Biochemist: Which surface of the target does the binder cover?

Structural biologist: Mainly a face of strands and neighboring loops on the C-terminal KH-like domain of the GTPase Der, from Bacillota. Every structure and outcome here is predicted, and none rests on binding measurements.

Biochemist: The target's sequence is MLNELIADAQLTNPPPTRGGRPLKIYYLTQASVAPPTFVLFVNDPALLHFSYKRYIENRLRETFGFEGTPVRIIARGKKGEDE

The starting minibinder is SEKEREKARKEMLALIKEIRKAVKKDDKKKIVEVLKKLEKKLNENHPGVAHHAKMLVDLVANEGKVPGVNVDSWEETKDLILGVLDLLEDVVNQ

Predicted starting complex, target first:
């Protein structure tokens, strides 16, 4: 369910490329429910541009009914930095 | 008891460390072996996150071919394993 959503989101709006290297999302999972917090496992968290992060947040809100609720996305990746 | 919780925490952290070492050595059999032990301990102590260890077992056993997981190489698979282990370590240390 959740990873089907993220696969569809990427097909609809492919992530932008930074420095010739595209963001690749390996896996998405929910880490907590209050507030809804999602962990996005990616090749490099620095490639997750703010506008694309917002796009994923909006897709999650639309699909799961979180309208008016803050949704947190944390990116985890090879460089070890969380967002 | 508090003493039992601390023992379990140390055991899970040791398993995570062992998996990281196995990842560095590309030892897929050891990765799976220790992940299964970690999954068992997580089911006992942090059942809400044990499925992450199970997913990693499936990921390595099926050469990255798990529904909903988007990795195309062993290098990307290792990236995901290490990222998930970081998450599990944070949970264990809470």
């Amino acid at each position: 369910m959740l990873n089907e959503l993220i696969a569809d989101a990427q097909l609809t709006n492919p992530p932008p490329t930074r420095g010739g290297r595209p963001l690749k999302i390996y896996y998405l999972t929910q880490a907590s429910v209050a507030p809804p917090t999602f962990v996005l496992f990616v090749n490099d968290p620095a490639l997750l541009h703010f506008s694309y992060k917002r796009y994923i947040e909006n897709r999650l809100r639309e699909t799961f009914g979180f309208e008016g609720t803050p949704v947190r996305i944390i990116a985890r990746g090879k460089k070890g930095e969380d967002e | 008891s508090e003493k039992e919780r601390e023992k379990a925490r140390k055991e899970m952290l040791a398993l995570i460390k062992e998996i990281r070492k196995a990842v560095k050595k590309d030892d897929k059999k050891k990765i799976v072996e220790v992940l299964k032990k970690l999954e068992k301990k997580l089911n006992e102590n942090h059942p809400g996150v044990a499925h992450h260890a199970k997913m990693l077992v499936d990921l390595v056993a099926n050469e990255g071919k798990v529904p909903g997981v988007n990795v195309d190489s062993w290098e990307e698979t290792k990236d995901l394993i290490l990222g998930v282990l970081d998450l599990l370590e944070d949970v264990v240390n809470q």

What happens with D72Y, D79T and D86E in the binder?

Structural biologist: Loop residue Asp72 forms a salt bridge with target Lys24. In helix 4, Asp79 hydrogen-bonds to target Tyr26 and touches Lys78, while Asp86 grazes target Arg76. The candidate is computed to be strongly unfavorable, with no reliable pose. Losing polar anchors may be responsible, but the substitutions cannot be separated.

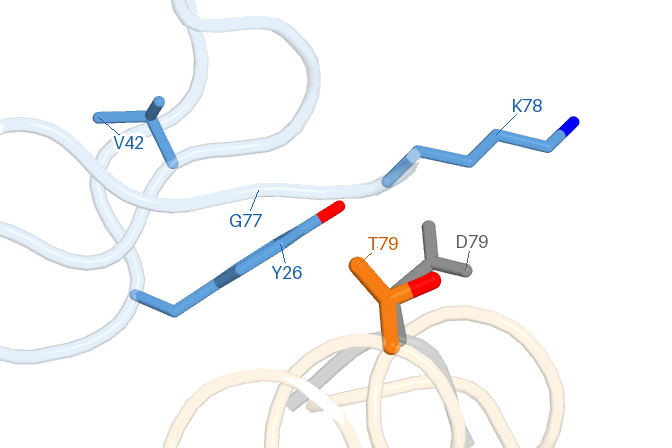
D79T near target Tyr26 and Lys78, with the old side chain gray, the new one orange and target residues blue. Dashes in these pictures mark polar contacts in a single prediction; the text follows the consensus of the predictions, so the two can differ.

Biochemist: And M55G, V69A and D79P?

Structural biologist: Met55 in helix 3 and loop residue Val69 rest on target Tyr27, and Asp79 holds target Tyr26. This set is computed to be very unfavorable, leaving the pose uncertain. Smaller side chains probably uncover Tyr27, and glycine and proline can destabilize helices.

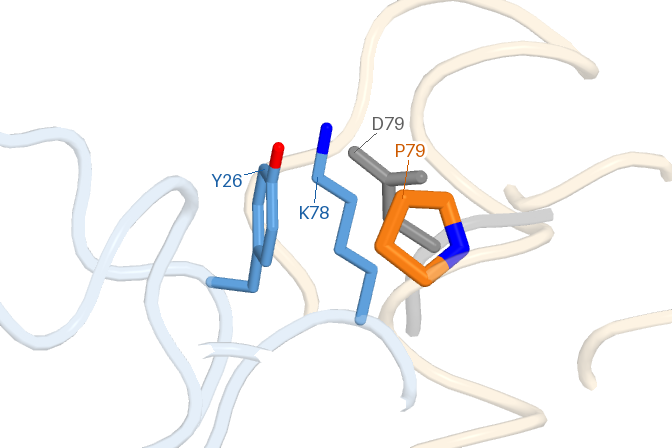
D79P with target Tyr26 and Lys78.

Biochemist: What about E76V with V84R?

Structural biologist: In helix 4, Glu76 pairs with target Lys24 and touches Tyr26, while Val84 contacts target Phe41. The pair is computed to be highly unfavorable, and no dependable pose emerges. It removes a salt bridge partner and puts charge beside an aromatic ring, either of which could hurt.

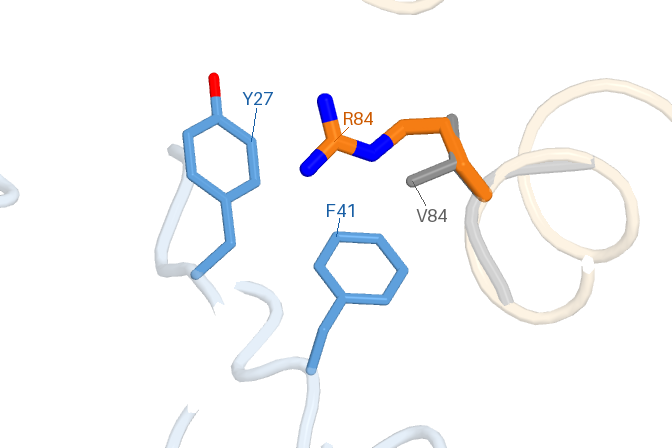
V84R, laid onto the earlier pose, with target Tyr27 and Phe41.

Biochemist: How do V69P and L87R fare?

Structural biologist: Val69 touches target Tyr27, and Leu87 in helix 4 lies against target Phe41 and Arg76. Together they are computed to be unfavorable. Pro69 still meets Tyr27; Arg87 keeps Phe41 and hydrogen-bonds to the backbone of target Ala31, but leaves Arg76. Charge repulsion or a stiffer loop may outweigh that bond.

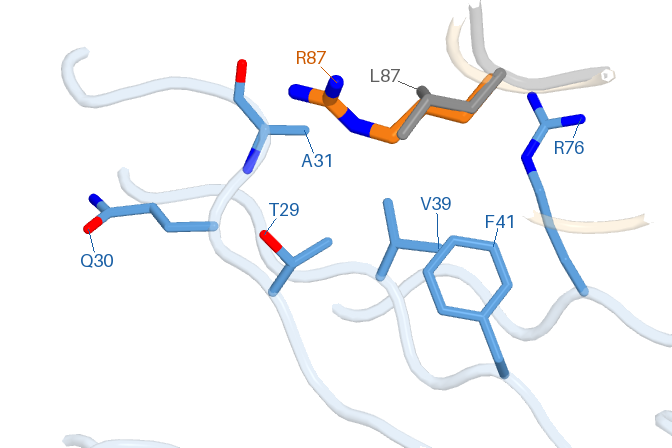
L87R with target Ala31, Phe41 and Arg76.

Biochemist: And H52D with V84I?

Structural biologist: His52 in helix 3 leans on target Thr29, and Val84 on target Phe41. This candidate is computed to be favorable and becomes the baseline. Asp52 hydrogen-bonds to target Tyr27 and Thr29, while Ile84 spans Phe41 and Tyr27. A carboxylate suits those hydroxyls and the extra carbon adds packing, so either could contribute.

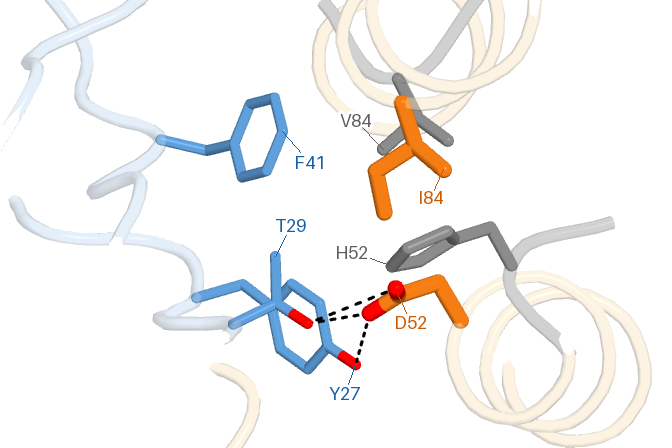
H52D and V84I with target Tyr27, Thr29 and Phe41.

Biochemist: What does E76L do alone?

Structural biologist: Glu76 touches target Tyr26 and forms a salt bridge with Lys24. The swap is computed to be unfavorable. Leucine keeps Tyr26 but loses Lys24, suggesting that the negative charge matters.

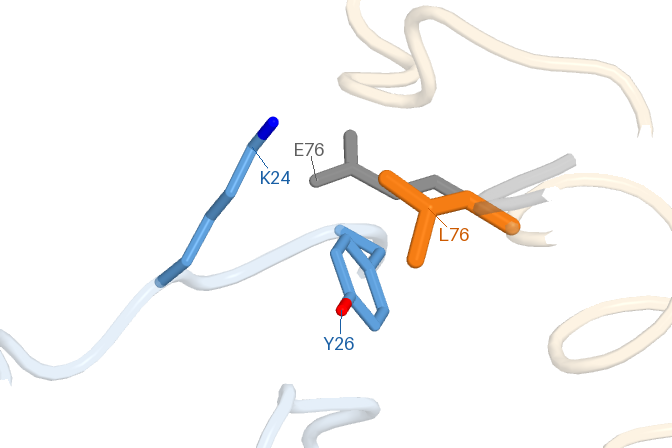
E76L with target Lys24 and Tyr26.

Biochemist: And G68Y?

Structural biologist: Loop residue Gly68 only brushes target Asn3 and Tyr26. Tyrosine is computed to be favorable and joins the baseline. Its ring lies on Asn3, Glu4 and Ala7 in a target helix. That added surface apparently outweighs a lost contact between binder Asp79 and target Lys78.

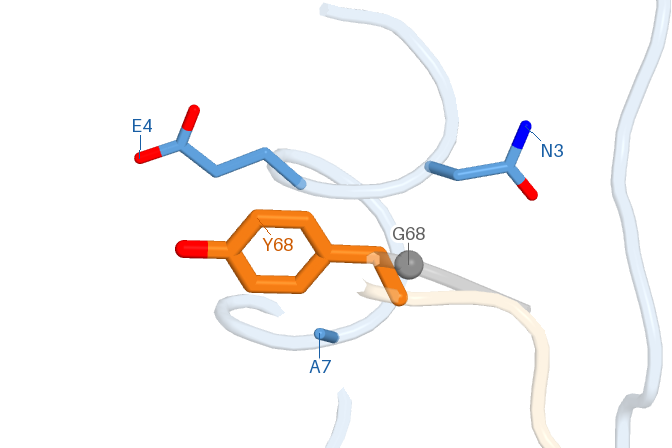
G68Y with target Asn3, Glu4 and Ala7.

Biochemist: What comes of R9K, V69I and D90E?

Structural biologist: Arg9 in helix 1 has no lasting target contact, Val69 touches target Tyr27, and Asp90 in helix 4 pairs with target Arg76. The trio is computed to be favorable, so all enter the baseline. Lys9 stays uninvolved, Glu90 keeps the salt bridge, and Ile69 also reaches target Asn3, though binder Asn70 stops packing on target Tyr26. Isoleucine's reach may help, but its effect is not isolated.

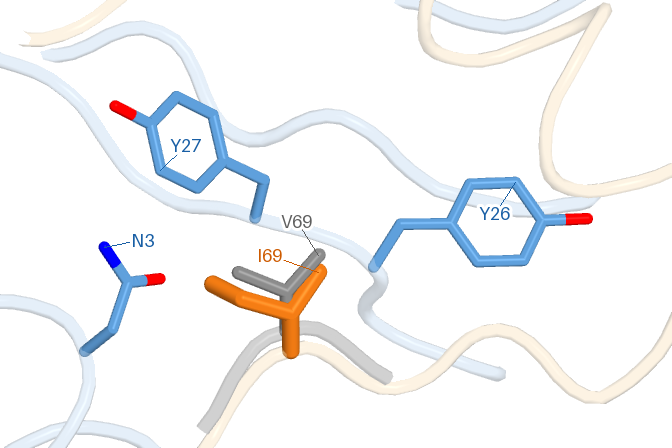
V69I with target Asn3, Tyr26 and Tyr27.

Biochemist: How about M55L, Y68F and N70D?

Structural biologist: Met55 contacts target Tyr27, and Tyr68 covers target Asn3 and Glu4. Loop residue Asn70 touches target Lys24 and shares a backbone hydrogen bond with Tyr26. The combination is computed to be strongly unfavorable. The packing persists, but Asp70 lacks the backbone bond, so a shifted loop is one possible cause.

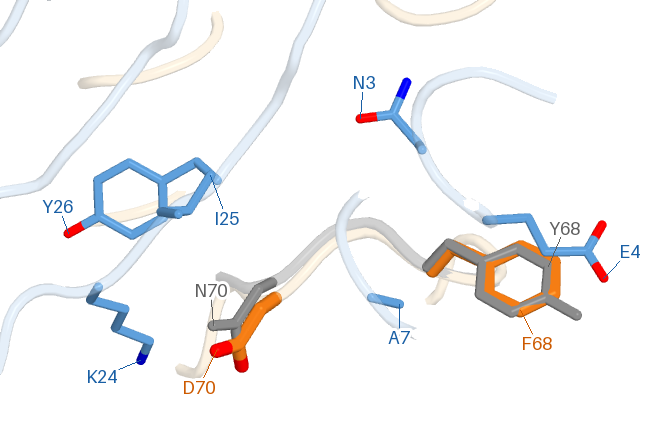
Y68F and N70D with target Asn3, Glu4, Lys24 and Tyr26.

Biochemist: And D52Y, I84V and E90W?

Structural biologist: Asp52 hydrogen-bonds to target Tyr27 and Thr29, Ile84 spans target Tyr27 and Phe41, and Glu90 pairs with target Arg76. Replacing them is computed to be very unfavorable. Tyr52 merely rests on Thr29, Val84 loses Tyr27, and Trp90 hardly reaches Arg76. Binder Asp79 regains its bond to target Tyr26, apparently too little to offset the polar losses.

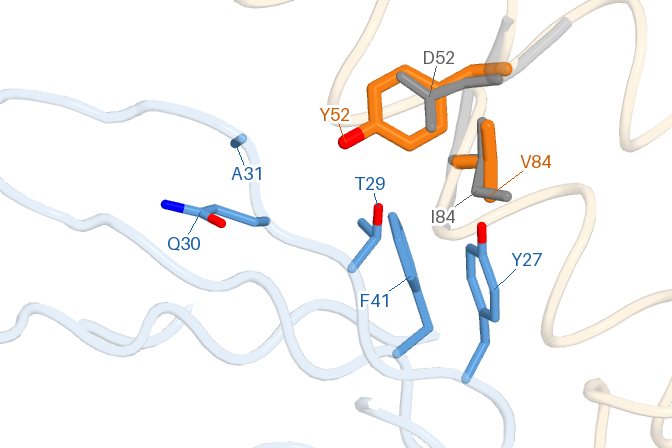
D52Y and I84V with target Tyr27, Thr29 and Phe41, the old binder laid onto the new pose.

Biochemist: What about D52E with N70K?

Structural biologist: Asp52 bonds to target Tyr27 and Thr29; Asn70 touches target Lys24 and bonds to Tyr26's backbone. The result is computed to be unfavorable. Those bonds survive, but Lys70 leaves Lys24, binder His51 loses a hydrogen bond to Thr29, and binder Ile69 loses target Asn3. Glutamate's length or repulsion between the lysines could explain it.

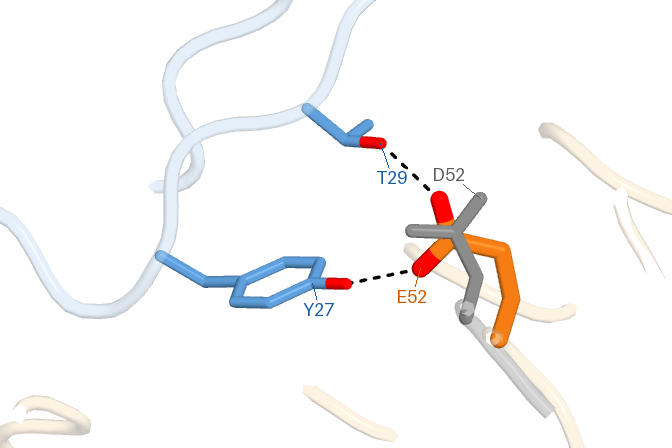
D52E with target Tyr27 and Thr29.

Biochemist: And D52S with E90P?

Structural biologist: Asp52 engages target Tyr27 and Thr29, and Glu90 engages target Arg76. This pairing is computed to be highly unfavorable. Neither new residue keeps a stable target contact. Serine is probably too short, while proline has no charge and may distort helix 4.

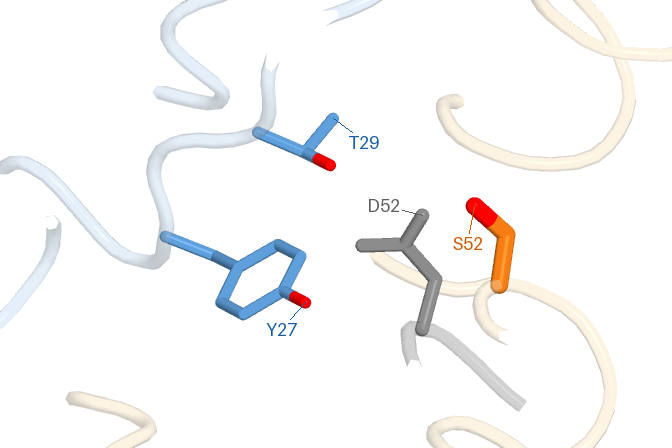
D52S with target Tyr27 and Thr29.

Biochemist: What is the effect of L80E?

Structural biologist: Leu80 in helix 4 sits among target Tyr26, Tyr27 and Phe41. On its own, this substitution is computed to be strongly unfavorable, with no trustworthy pose. Burying a carboxylate among those rings is probably too costly.

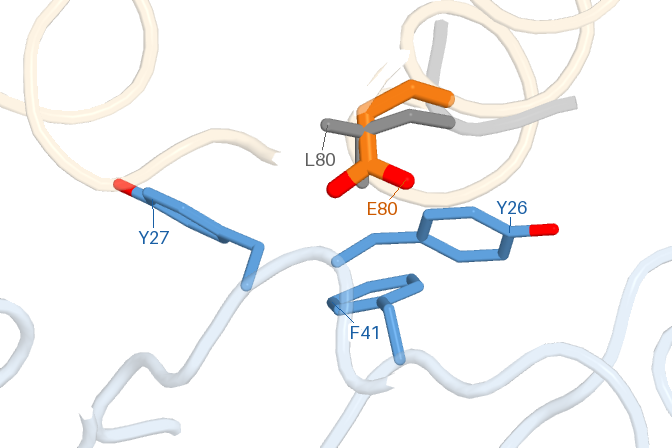
L80E with target Tyr26, Tyr27 and Phe41.

Biochemist: And Y68F with D79K?

Structural biologist: Tyr68 covers target Asn3 and Glu4, and Asp79 now touches target Lys78. The candidate is computed to be roughly neutral, so the baseline stands. Those contacts persist, and binder Asp86 gains a salt bridge with Lys78. Unless the effects cancel, neither Tyr68's hydroxyl nor Asp79's charge seems essential.

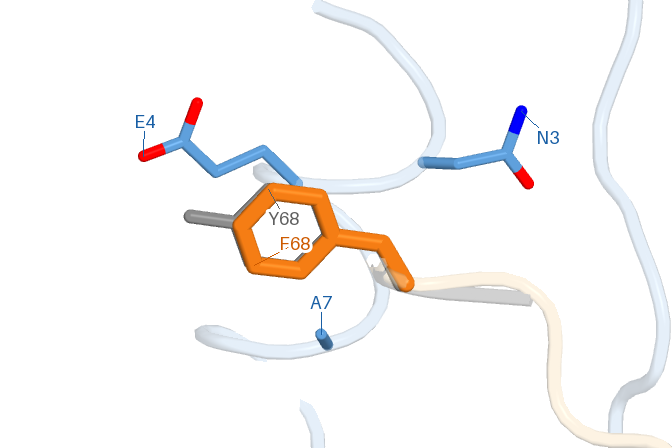
Y68F with target Asn3, Glu4 and Ala7.

Biochemist: How do M55A, N70K and I84V fare?

Structural biologist: Met55 and Ile84 both contact target Tyr27, while Asn70 touches target Lys24. These changes are computed to be unfavorable. Ala55 still meets Tyr27, but Val84 keeps only target Phe41, and Lys70 leaves Lys24. Binder Tyr68 shifts from target Glu4 toward Tyr27. Thinner packing or lysine repulsion may be the cost.

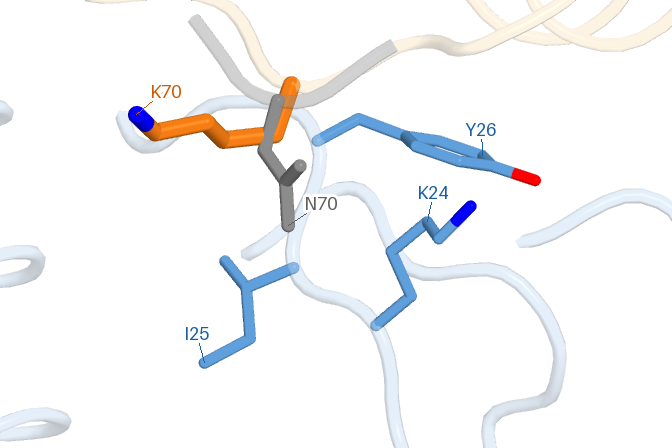
N70K with target Lys24, Ile25 and Tyr26.

Biochemist: And Y68V?

Structural biologist: Tyr68 lies on target Asn3 and Glu4. Valine there is computed to be unfavorable. It touches the same residues, so the contacts alone do not explain this; a ring may simply cover them more fully.

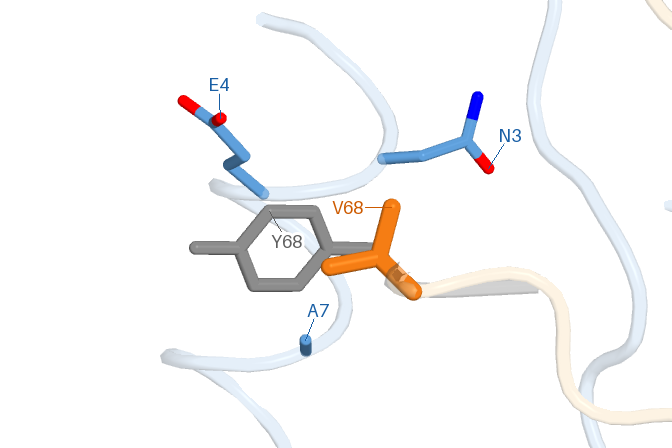
Y68V with target Asn3, Glu4 and Ala7.

Biochemist: What about I69Q with G83W?

Structural biologist: Ile69 contacts target Asn3 and Tyr27, while Gly83 in helix 4 just skims target Phe41. The outcome is computed to be very unfavorable. Trp83 reaches target Tyr26, Phe41, Gly77 and Lys78, but Gln69 makes only glancing contact, and binder Asn70 loses its backbone bond. Tryptophan may wedge the partners apart, or glutamine may loosen the loop.

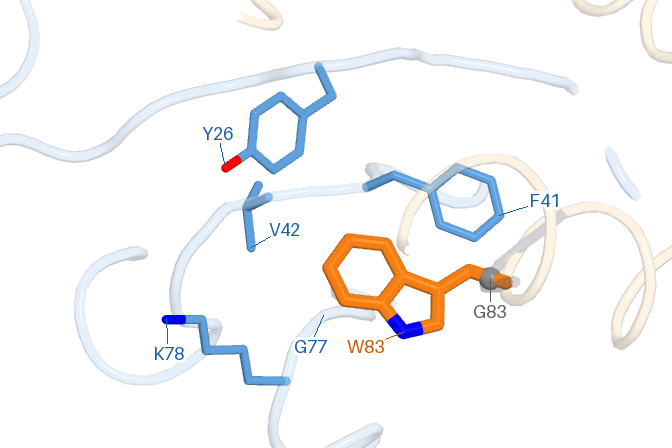
G83W with target Tyr26, Phe41, Gly77 and Lys78.

Biochemist: Which design comes out best?

Structural biologist: The baseline carrying R9K, H52D, G68Y, V69I, V84I and D90E. It is computed to be far more favorable than the start, with a confidently predicted interface. Its sequence is SEKEREKAKKEMLALIKEIRKAVKKDDKKKIVEVLKKLEKKLNENHPGVAHDAKMLVDLVANEGKVPYINVDSWEETKDLILGILDLLEEVVNQ

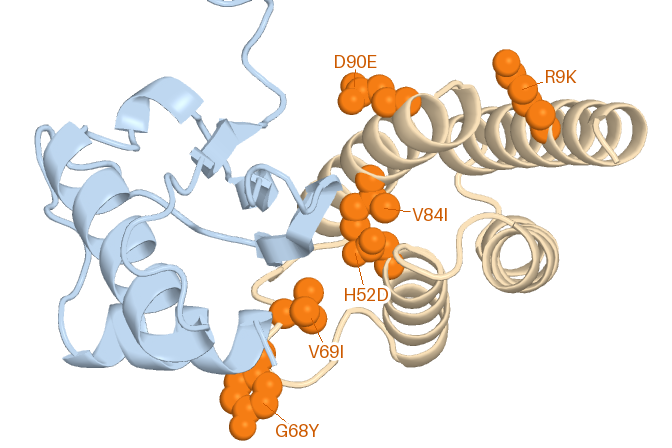
The final complex, with the target pale blue, the binder pale orange and side chains differing from the start as orange spheres.

Biochemist: So what does this target want from a binder?

Structural biologist: The predictions favor nonpolar cover for target Tyr26, Tyr27 and Phe41, centered on binder Leu80 and supported by Met55, Ile69, Ile84 and Leu87. Around that, they favor binder acids: Asp52 for the hydroxyls of target Tyr27 and Thr29, Asp72 and Glu76 for target Lys24, and Glu90 for target Arg76. They also favor an aromatic ring at binder position 68 against the target helix, and keeping binder Asn70's backbone bond to target Tyr26.

They disfavor charge in the aromatic patch, loss of the acid at binder position 76, and a small side chain at 68. Helix prolines and bulk at binder position 83 also look risky, but like much of this advice, that rests on substitutions made together.